Substitutions in an antibody against a DUF3240 protein

The antibody Fv studied here covered two helical stretches and an adjoining loop on a DUF3240 domain-containing protein from Marinilabiliaceae. This surface mixes hydrophobic and polar side chains, including several glutamates and an arginine. All structures and changes in binding came from computation, not experiment.

Target: MKLLIAITVAEYRERLQEFFSEHQVSYYNEIETKGMRKIEKQHRLGNWFGKQTMGVDNITFIAFVGNEQADGLLENLLQCKAEMPQCNINAYVIDVEKGV

Starting design: VH: QVQLVQSGAEVKKPGASVKVSCKASGYKFTIFRIHWVRQAPGQGLEWMGYIDPQDGTTNYHQNFKDRVTMTRDTSISTAYMELSRLRSDDTAVYYCARQFPAFKHKSPLAPWGQGTTVTVSS VL: DIVMSQSPSSLSASVGDRVTITCKSSQSLYDSKSKENYLAWYQQKPGKSPKLLIYWASNLYSGVPDRFSGSGSGTDFTLTISSLQPEDFATYYCQQSYSGPTFGQGTKLEIK

This is the structural model for those sequences.
């Protein structure tokens, strides 16, 4: 069993829901998240109000899937990113050691 | 490079069958649908159906449902379209095309194979 | 089937001209869940397979020159070529992928 974590911009929520439906992922959880990245900015001393972080509204999907299912989903997303520059989905698979 | 390469031109008599092959390379064959589209001389594009290579599931346009069979061989990354009981109005160029990888359905078609000319004449 | 109607059926133009081709669907191609219009444009030269130009109404496919653009929403869509080049004389097709794919009848663009 694998834990699949998929992260995208909030605008793509429905696209990822369709993706899961098409690939027989019938149960998953959605979490509204904020993606944060440090911005390199050339500031002189006094710009404390110019924050060096940028927040993006993301949606994070969590699903428990079979091993073969996880591999297929990741390979699909890899090809999407290779051929579609606007494919703003990051996905990760983690082994599940134990659970109830 | 993603590529679809089709079998060569065929000449058939009315009532025969034709089987066109479409070999995929440059991506994992099983994860995207292969569509078949034909074009009669001087005419537009006509969608015939698709196959999902993962499980062999097909969806045929009603105009072809009783004469078309779409199959695949995942071991050689190849899709097939067979059209039976050929008529003279089946003379056309037959294309395979991959569903563009994004979210699996509702995507356009890219790339296309080079086309296979099928001529049906007595 | 969703019926796709292109206009004009053919047109003649000169190199450097701005050209527009329209496509109308018999029902909306907009999906409120994905917020996309499922409309594509293809170019086909004689004896060649179609080439994807525009996907989801307005997105330029990789390797396509930026003189090509797509616009529109719902049932009405436009392909624009901002400055025609000699290699742009071809037949153009719209295609919906909202459901089982259907194509417009084509627009033949000829040199004047």
């Amino acid at each position: 069993m694998k834990l699949l974590i998929a992260i995208t911009v909030a605008e793509y929520r429905e696209r990822l829901q369709e993706f899961f439906s098409e690939h027989q992922v019938s149960y998953y959880n959605e979490i509204e998240t904020k993606g944060m990245r440090k911005i390199e900015k050339q500031h002189r001393l006094g710009n404390w109000f110019g924050k060096q972080t940028m927040g993006v509204d993301n949606i994070t999907f969590i699903a428990f899937v079979g091993n073969e299912q996880a591999d297929g989903l990741l390979e699909n997303l890899l090809q999407c990113k290779a051929e579609m520059p606007q494919c703003n989905i990051n996905a990760y698979v983690i082994d599940v050691e134990k659970g109830v | 490079q993603v590529q679809l390469v089709q079998s060569g031109a065929e000449v058939k008599k009315p009532g025969a069958s034709v089987k066109v092959s479409c070999k995929a390379s440059g991506y994992k064959f099983t994860i995207f649908r292969i569509h078949w589209v034909r074009q009669a001389p001087g005419q537009g594009l006509e969608w015939m159906g698709y196959i999902d290579p993962q499980d062999g599931t097909t969806n045929y346009h009603q105009n072809f449902k009783d004469r078309v069979t779409m199959t695949r061989d995942t071991s050689i990354s190849t899709a097939y379209m067979e059209l039976s009981r050929l008529r003279s109005d089946d003379t056309a160029v037959y294309y395979c095309a991959r569903q563009f990888p994004a979210f699996k359905h509702k995507s356009p078609l890219a790339p296309w194979g080079q086309g296979t000319t099928v001529t049906v004449s007595s | 089937d969703i019926v796709m109607s292109q206009s004009p059926s053919s047109l003649s133009a000169s190199v450097g001209d701005r050209v527009t081709i329209t496509c109308k669907s018999s029902q909306s191609l907009y999906d409120s869940k994905s917020k996309e219009n499922y409309l594509a444009w293809y170019q086909q030269k004689p004896g060649k397979s179609p080439k994807l130009l525009i996907y989801w109404a307005s997105n330029l496919y990789s390797g396509v020159p930026d003189r090509f653009s797509g616009s529109g929403s719902g049932t009405d869509f436009t392909l624009t070529i901002s400055s025609l080049q000699p290699e742009d004389f071809a037949t153009y097709y719209c295609q919906q992928s909202y459901s089982g794919p259907t194509f417009g009848q084509g627009t033949k663009l000829e040199i004047k």

Numbering runs sequentially along each chain, and antibody residues are marked heavy or light. In the starting model, heavy CDR-H3 reached both helical stretches, around target Phe19 and Gln79, while CDR-H1 lay against target Glu75, Asn76 and Gln79. The light chain met target Glu14 and Arg15 on one helix and Met84 and Gln86 in the loop.

1. Heavy F100R, in CDR-H3, weakened predicted binding relative to the starting design. Heavy Phe100 had rested against target Glu83 and Met84. Arginine might seem a good partner for glutamate, but the variant could not be placed reliably, and the ring probably suited the methionine better. The starting design was kept.

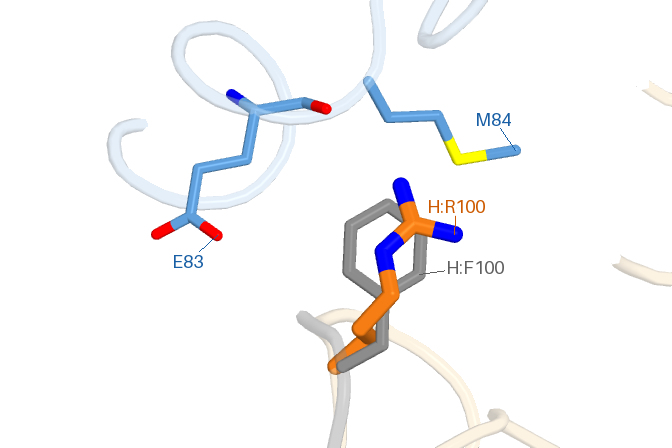
Heavy F100R is overlaid on the earlier pose near target Glu83 and Met84, with the old side chain gray, the new one orange and target residues blue. Throughout, dashed lines are the polar contacts of just the one model drawn; only those that persist from model to model count as bonds in the text.

2. With heavy K106H, also in CDR-H3, predicted binding was stronger. Both side chains only grazed target Glu18, so the effect seemed indirect. Hydrogen bonds appeared from the backbone of heavy Ala102 to target Asn76, and from those of heavy Lys104 and His105 to target Glu22, although some packing was lost elsewhere. This became the best design so far.

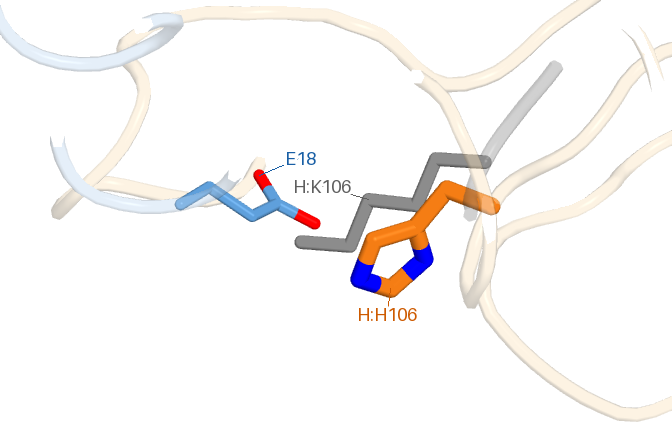
Heavy K106H is shown beside target Glu18.

3. Heavy K28Y + P101S + F103V made predicted binding far weaker and was discarded. Heavy Lys28 in CDR-H1 had contacted target Glu75. In CDR-H3, heavy Pro101 had sat against target Gln79 and Cys80, and heavy Phe103 had brushed target Glu22 and Met84. With no dependable pose, this variant alone could not show which substitution mattered.

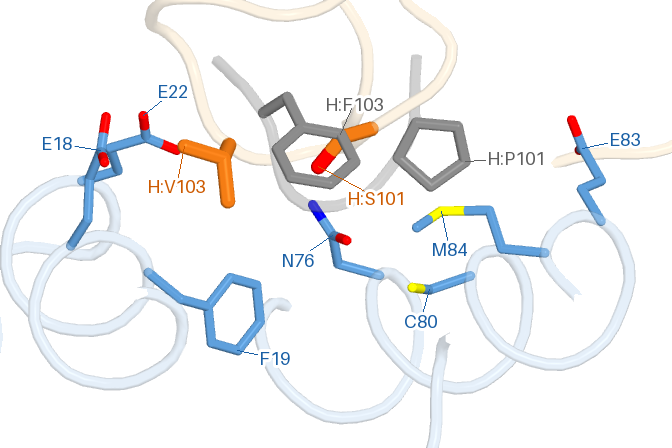
Heavy P101S + F103V is overlaid on the earlier pose among target residues including Phe19, Glu22, Cys80 and Met84.

4. Predicted binding was essentially unchanged by light N59D, in CDR-L2. The aspartate turned a marginal contact with target Arg15 into a salt bridge, while heavy Ala102 lost its packing against target Cys80. A salt bridge can cost as much in shed water as it returns, which may have applied here. Light Asn59 stayed.

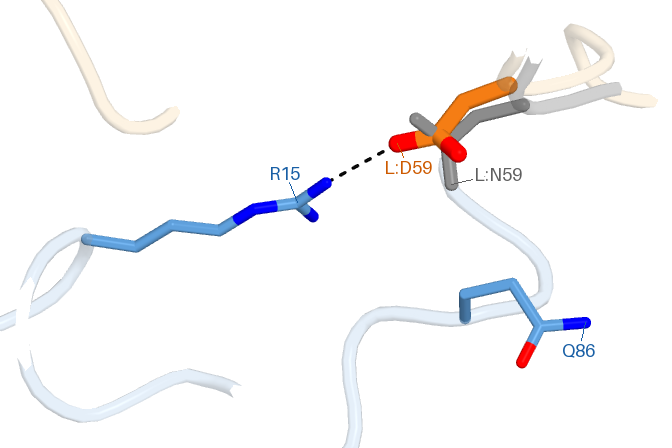
Light N59D is shown with target Arg15 and Gln86.

5. On its own, heavy P101S gave much weaker predicted binding and no reliable pose. Proline both restrains a loop and offers a nonpolar ring, here to target Gln79 and Cys80, and serine probably replaced neither role. This substitution could have been enough to explain variant 3, and it was rejected.

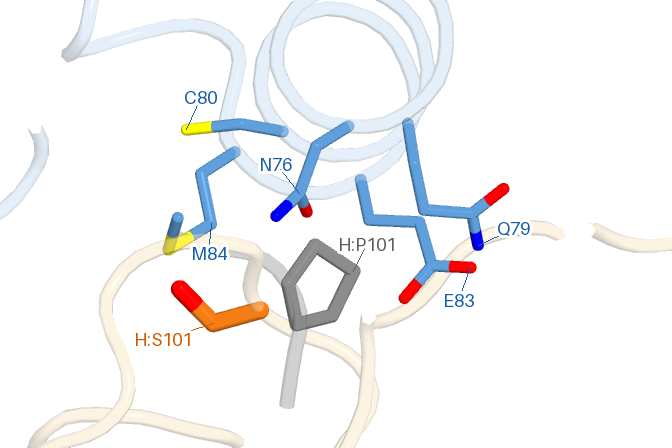
Heavy P101S is shown with target Asn76, Gln79, Cys80, Glu83 and Met84.

6. Heavy A102V + light L60S + light S62M strengthened predicted binding. In CDR-H3, heavy Val102 kept alanine's backbone hydrogen bond to target Asn76 and its contact with Cys80, and also reached target Phe19. In CDR-L2, light Met62 added target Glu83 to an existing contact with Pro85, while light position 60 stayed at the fringe of target Gln86. Extra packing was a plausible cause, though no substitution could be credited alone. All three were carried forward.

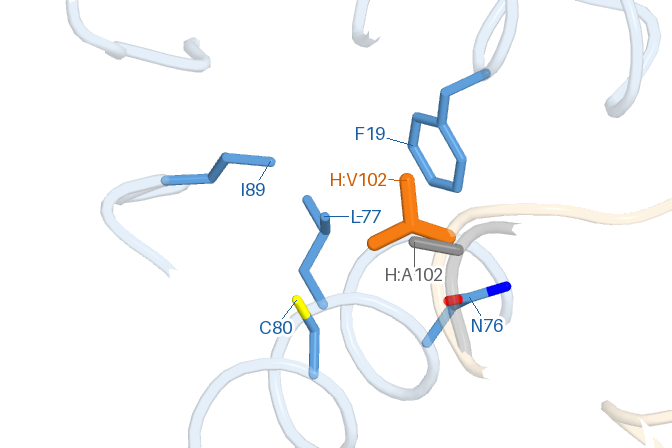
Heavy A102V is shown among target Phe19, Asn76, Leu77, Cys80 and Ile89.

7. The reversal light M62S left predicted binding about the same. Serine only skimmed target Glu83 and Pro85, where methionine had packed, so the preceding gain probably owed more to one or both of the other substitutions. The best design so far retained light Met62.

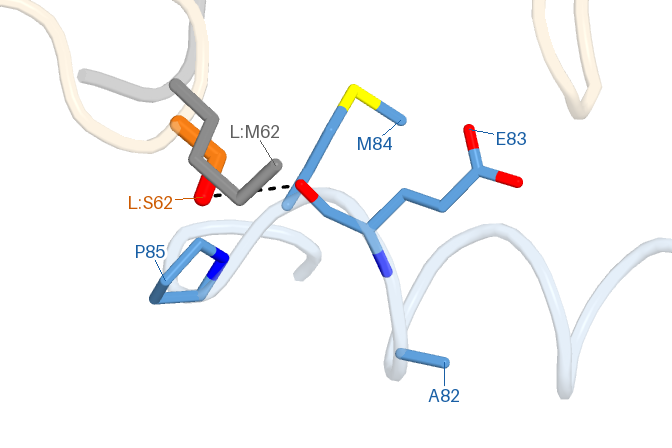
Light M62S is shown near target Ala82, Glu83, Met84 and Pro85.

8. Predicted binding weakened with light Y55Q, a framework substitution. Glutamine still touched target Met84, but an aromatic ring probably made a better partner for methionine. Heavy Tyr27 also lost contact with target Gln79, and new contacts to target Glu83 apparently did not compensate. Light Tyr55 was kept.

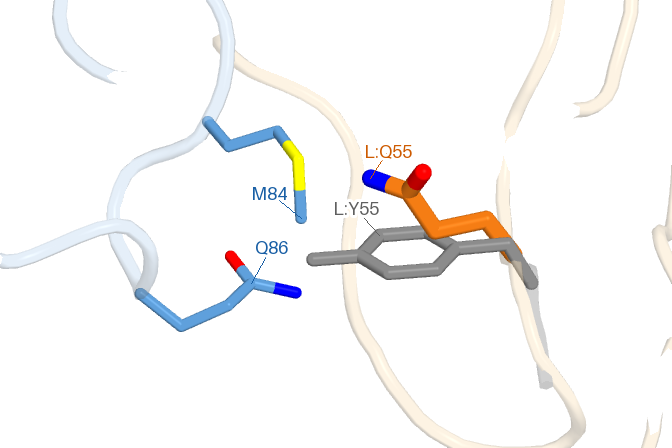
Light Y55Q is shown with target Met84 and Gln86.

9. Heavy G26Y, in CDR-H1, led to weaker predicted binding and was dropped. Neither residue made much contact with target Gln79. Heavy Lys28 gained a salt bridge to target Glu75, but packing was lost between heavy Tyr27 and target Gln79, and between heavy Lys104 and target Glu22. Glycine may have allowed a loop shape that tyrosine disfavored.

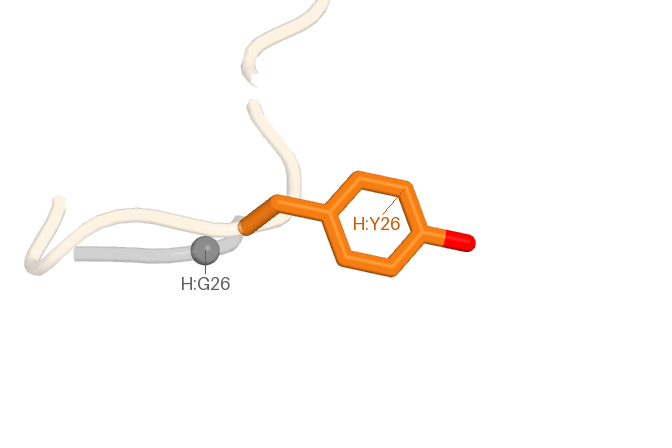
Heavy G26Y is shown with no target residue close enough to draw.

10. Heavy V102F produced stronger predicted binding. Where valine had touched target Phe19 and Cys80, phenylalanine also reached target Arg15, Leu16, Leu77, Met84 and Ile89, and its backbone hydrogen-bonded to target His23 as well as Asn76. The ring appeared to fill a largely hydrophobic pocket between the helices. Neighboring heavy Phe103 gave up its contact with target Arg15, while heavy Pro101 gained one with target Glu83. This became the best design so far.

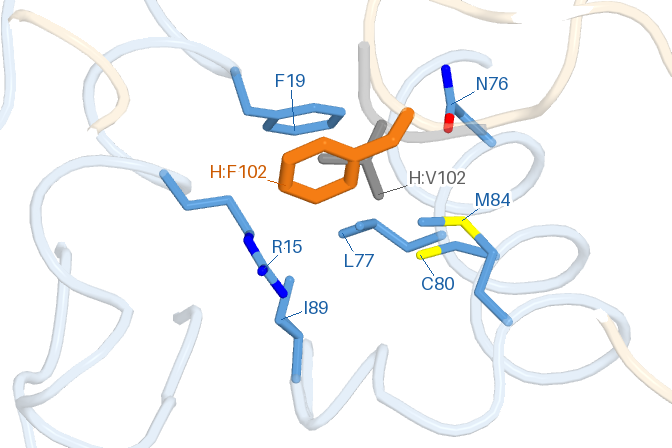
Heavy V102F is shown among target Arg15, Phe19, Asn76, Leu77, Cys80, Met84 and Ile89.

11. Predicted binding was far weaker after heavy K104N, in CDR-H3. Lysine had lain against target Glu22 and His23, with a backbone hydrogen bond to the glutamate; asparagine kept only the packing against Glu22. Heavy Pro101 also came away from target Gln79, Cys80 and Glu83, suggesting that the long, positive side chain had helped seat the whole loop. The lysine stayed.

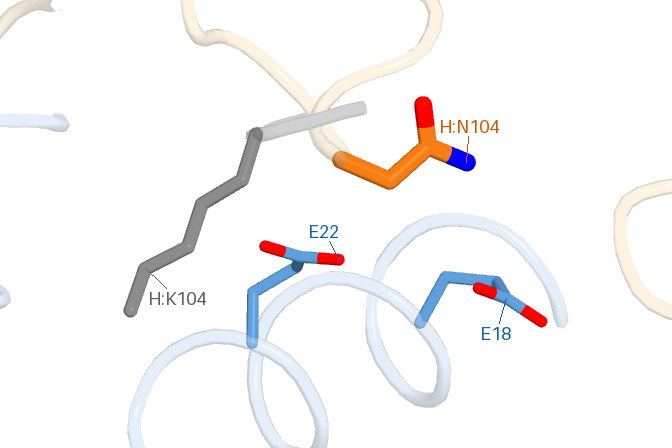
Heavy K104N is shown near target Glu18 and Glu22, with the old binder overlaid on the new pose.

12. Heavy P101N + heavy A110Y + light E36Q greatly weakened predicted binding and was set aside. It removed the proline that met target Gln79, Cys80 and Glu83, and neutralized light Glu36 in CDR-L1, the salt-bridge partner of target Arg15. It also added bulk where heavy Ala110 in CDR-H3 had grazed target Glu83. No trustworthy pose emerged, and the effects could not be separated.

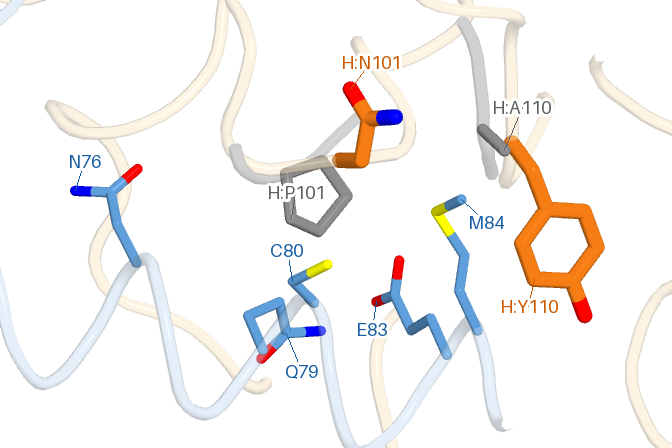
Heavy P101N + A110Y is shown with target Asn76, Gln79, Cys80, Glu83 and Met84.

13. Restoring lysine through heavy H106K made no appreciable difference to predicted binding. Histidine had lightly touched target Glu22, and lysine was similarly peripheral to target Glu18 and Glu22. The advantage in variant 2 may therefore have depended on the surrounding sequence at that stage. Heavy His106 remained.

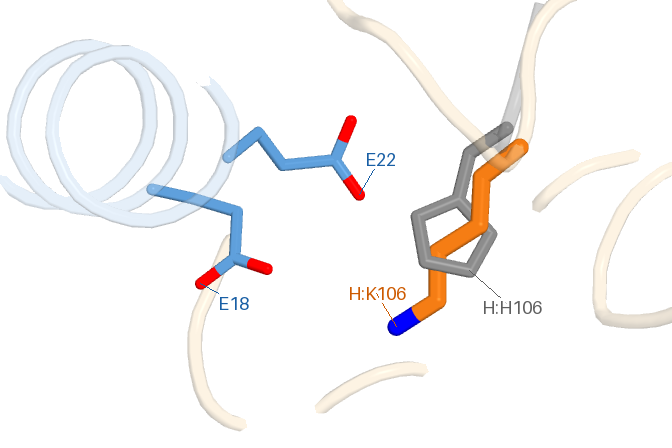
Heavy H106K is shown beside target Glu18 and Glu22.

14. Predicted binding held steady with light Y38F, in CDR-L1. Tyrosine had only just reached target Glu18, and phenylalanine made no consistent contact, so the hydroxyl seemed to contribute little. The substitution was not adopted.

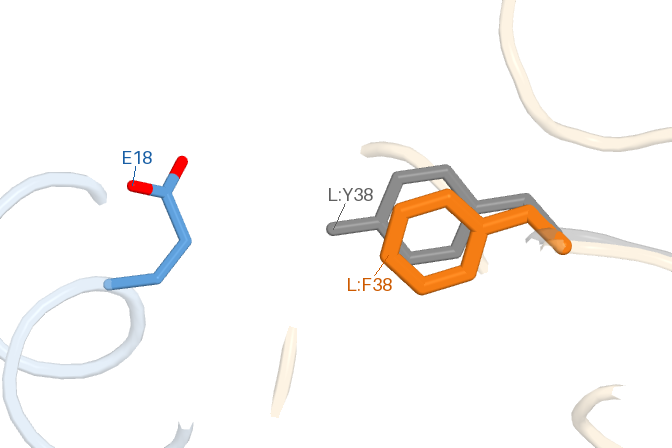
Light Y38F is shown near target Glu18.

15. Heavy F32Q, in CDR-H1, left predicted binding much weaker. The ring had covered target Asn76 and Gln79, whereas glutamine scarcely reached Asn76. Even polar residues offer surface to pack against, and a broad, rigid ring probably used it better than a flexible amide. Heavy Phe32 was retained.

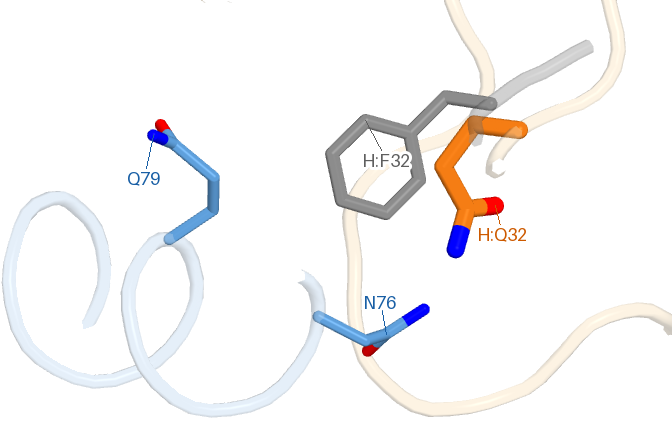
Heavy F32Q is shown with target Asn76 and Gln79.

16. With heavy K28E + F102Y + A110S, predicted binding was far weaker and the pose uncertain. Heavy Glu28 could have repelled target Glu75, which lysine had contacted, and heavy Tyr102 could have forced a hydroxyl into the hydrophobic pocket. Heavy Ala110 had made little contact with target Glu83. No cause was isolated, and the variant was discarded.

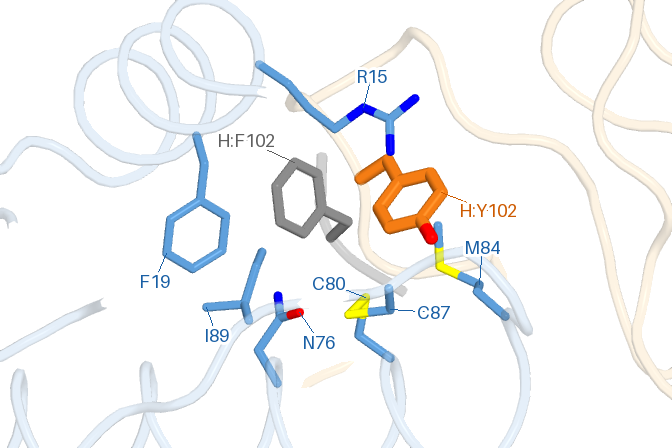
Heavy F102Y is overlaid on the earlier pose among target residues including Phe19, Cys80, Met84 and Ile89.

17. Heavy P101A + light E36K + light N59R sharply weakened predicted binding. Heavy Ala101 touched target Cys80 and Met84 but lacked proline's contacts with target Gln79 and Glu83. Light Lys36 lost the salt bridge to target Arg15, and light Arg59 left target Gln86 to graze Tyr12. Both the missing proline and added positive charge near target Arg15 may have contributed. None of these substitutions was kept.

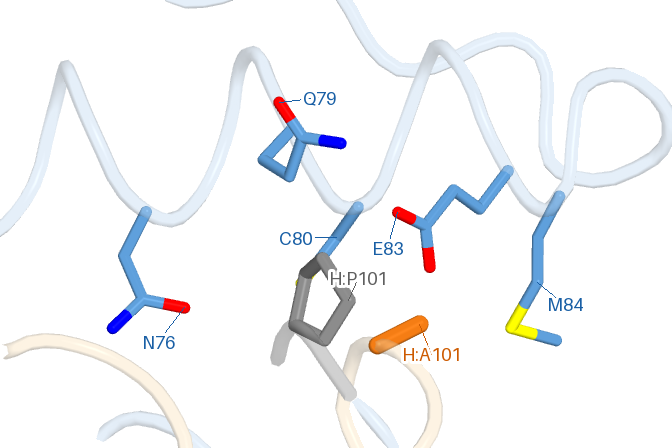
Heavy P101A is shown with target Asn76, Gln79, Cys80, Glu83 and Met84.

The best design overall was variant 10, which differed from the start by heavy A102F + K106H and light L60S + S62M. Its predicted binding was far stronger than that of the starting design, and its interface was modelled with moderate confidence.

Final design: VH: QVQLVQSGAEVKKPGASVKVSCKASGYKFTIFRIHWVRQAPGQGLEWMGYIDPQDGTTNYHQNFKDRVTMTRDTSISTAYMELSRLRSDDTAVYYCARQFPFFKHHSPLAPWGQGTTVTVSS VL: DIVMSQSPSSLSASVGDRVTITCKSSQSLYDSKSKENYLAWYQQKPGKSPKLLIYWASNSYMGVPDRFSGSGSGTDFTLTISSLQPEDFATYYCQQSYSGPTFGQGTKLEIK

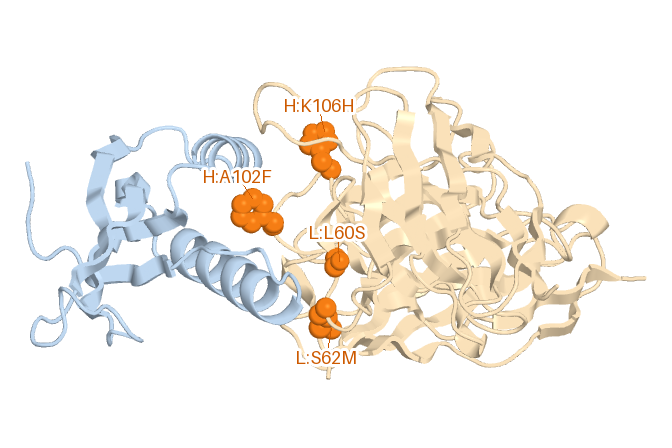
The final complex shows the target in pale blue and the binder in pale orange, with side chains that differ from the start as orange spheres.

Against this target, the predictions favored a large nonpolar ring at heavy position 102, in the pocket lined by target Leu16, Phe19, Leu77, Cys80, Met84 and Ile89. Around it, they favored proline at heavy 101 and lysine at heavy 104, with the loop backbone hydrogen-bonded to target Glu22 and Asn76. Aromatic side chains were preferred at heavy 32, against target Asn76 and Gln79, and at heavy 100 and light 55, against target Met84. Light Glu36 complemented target Arg15, although it was only ever changed alongside other residues.

Light positions 38, 59 and 62 tolerated the single substitutions tried, as did heavy 106 in the final design. The predictions disfavored polar replacements for the interface rings, serine at heavy 101, asparagine at heavy 104 and a bulky tyrosine in place of heavy Gly26. A new salt bridge was not enough to strengthen predicted binding, whereas filling the pocket with the surrounding loop intact was.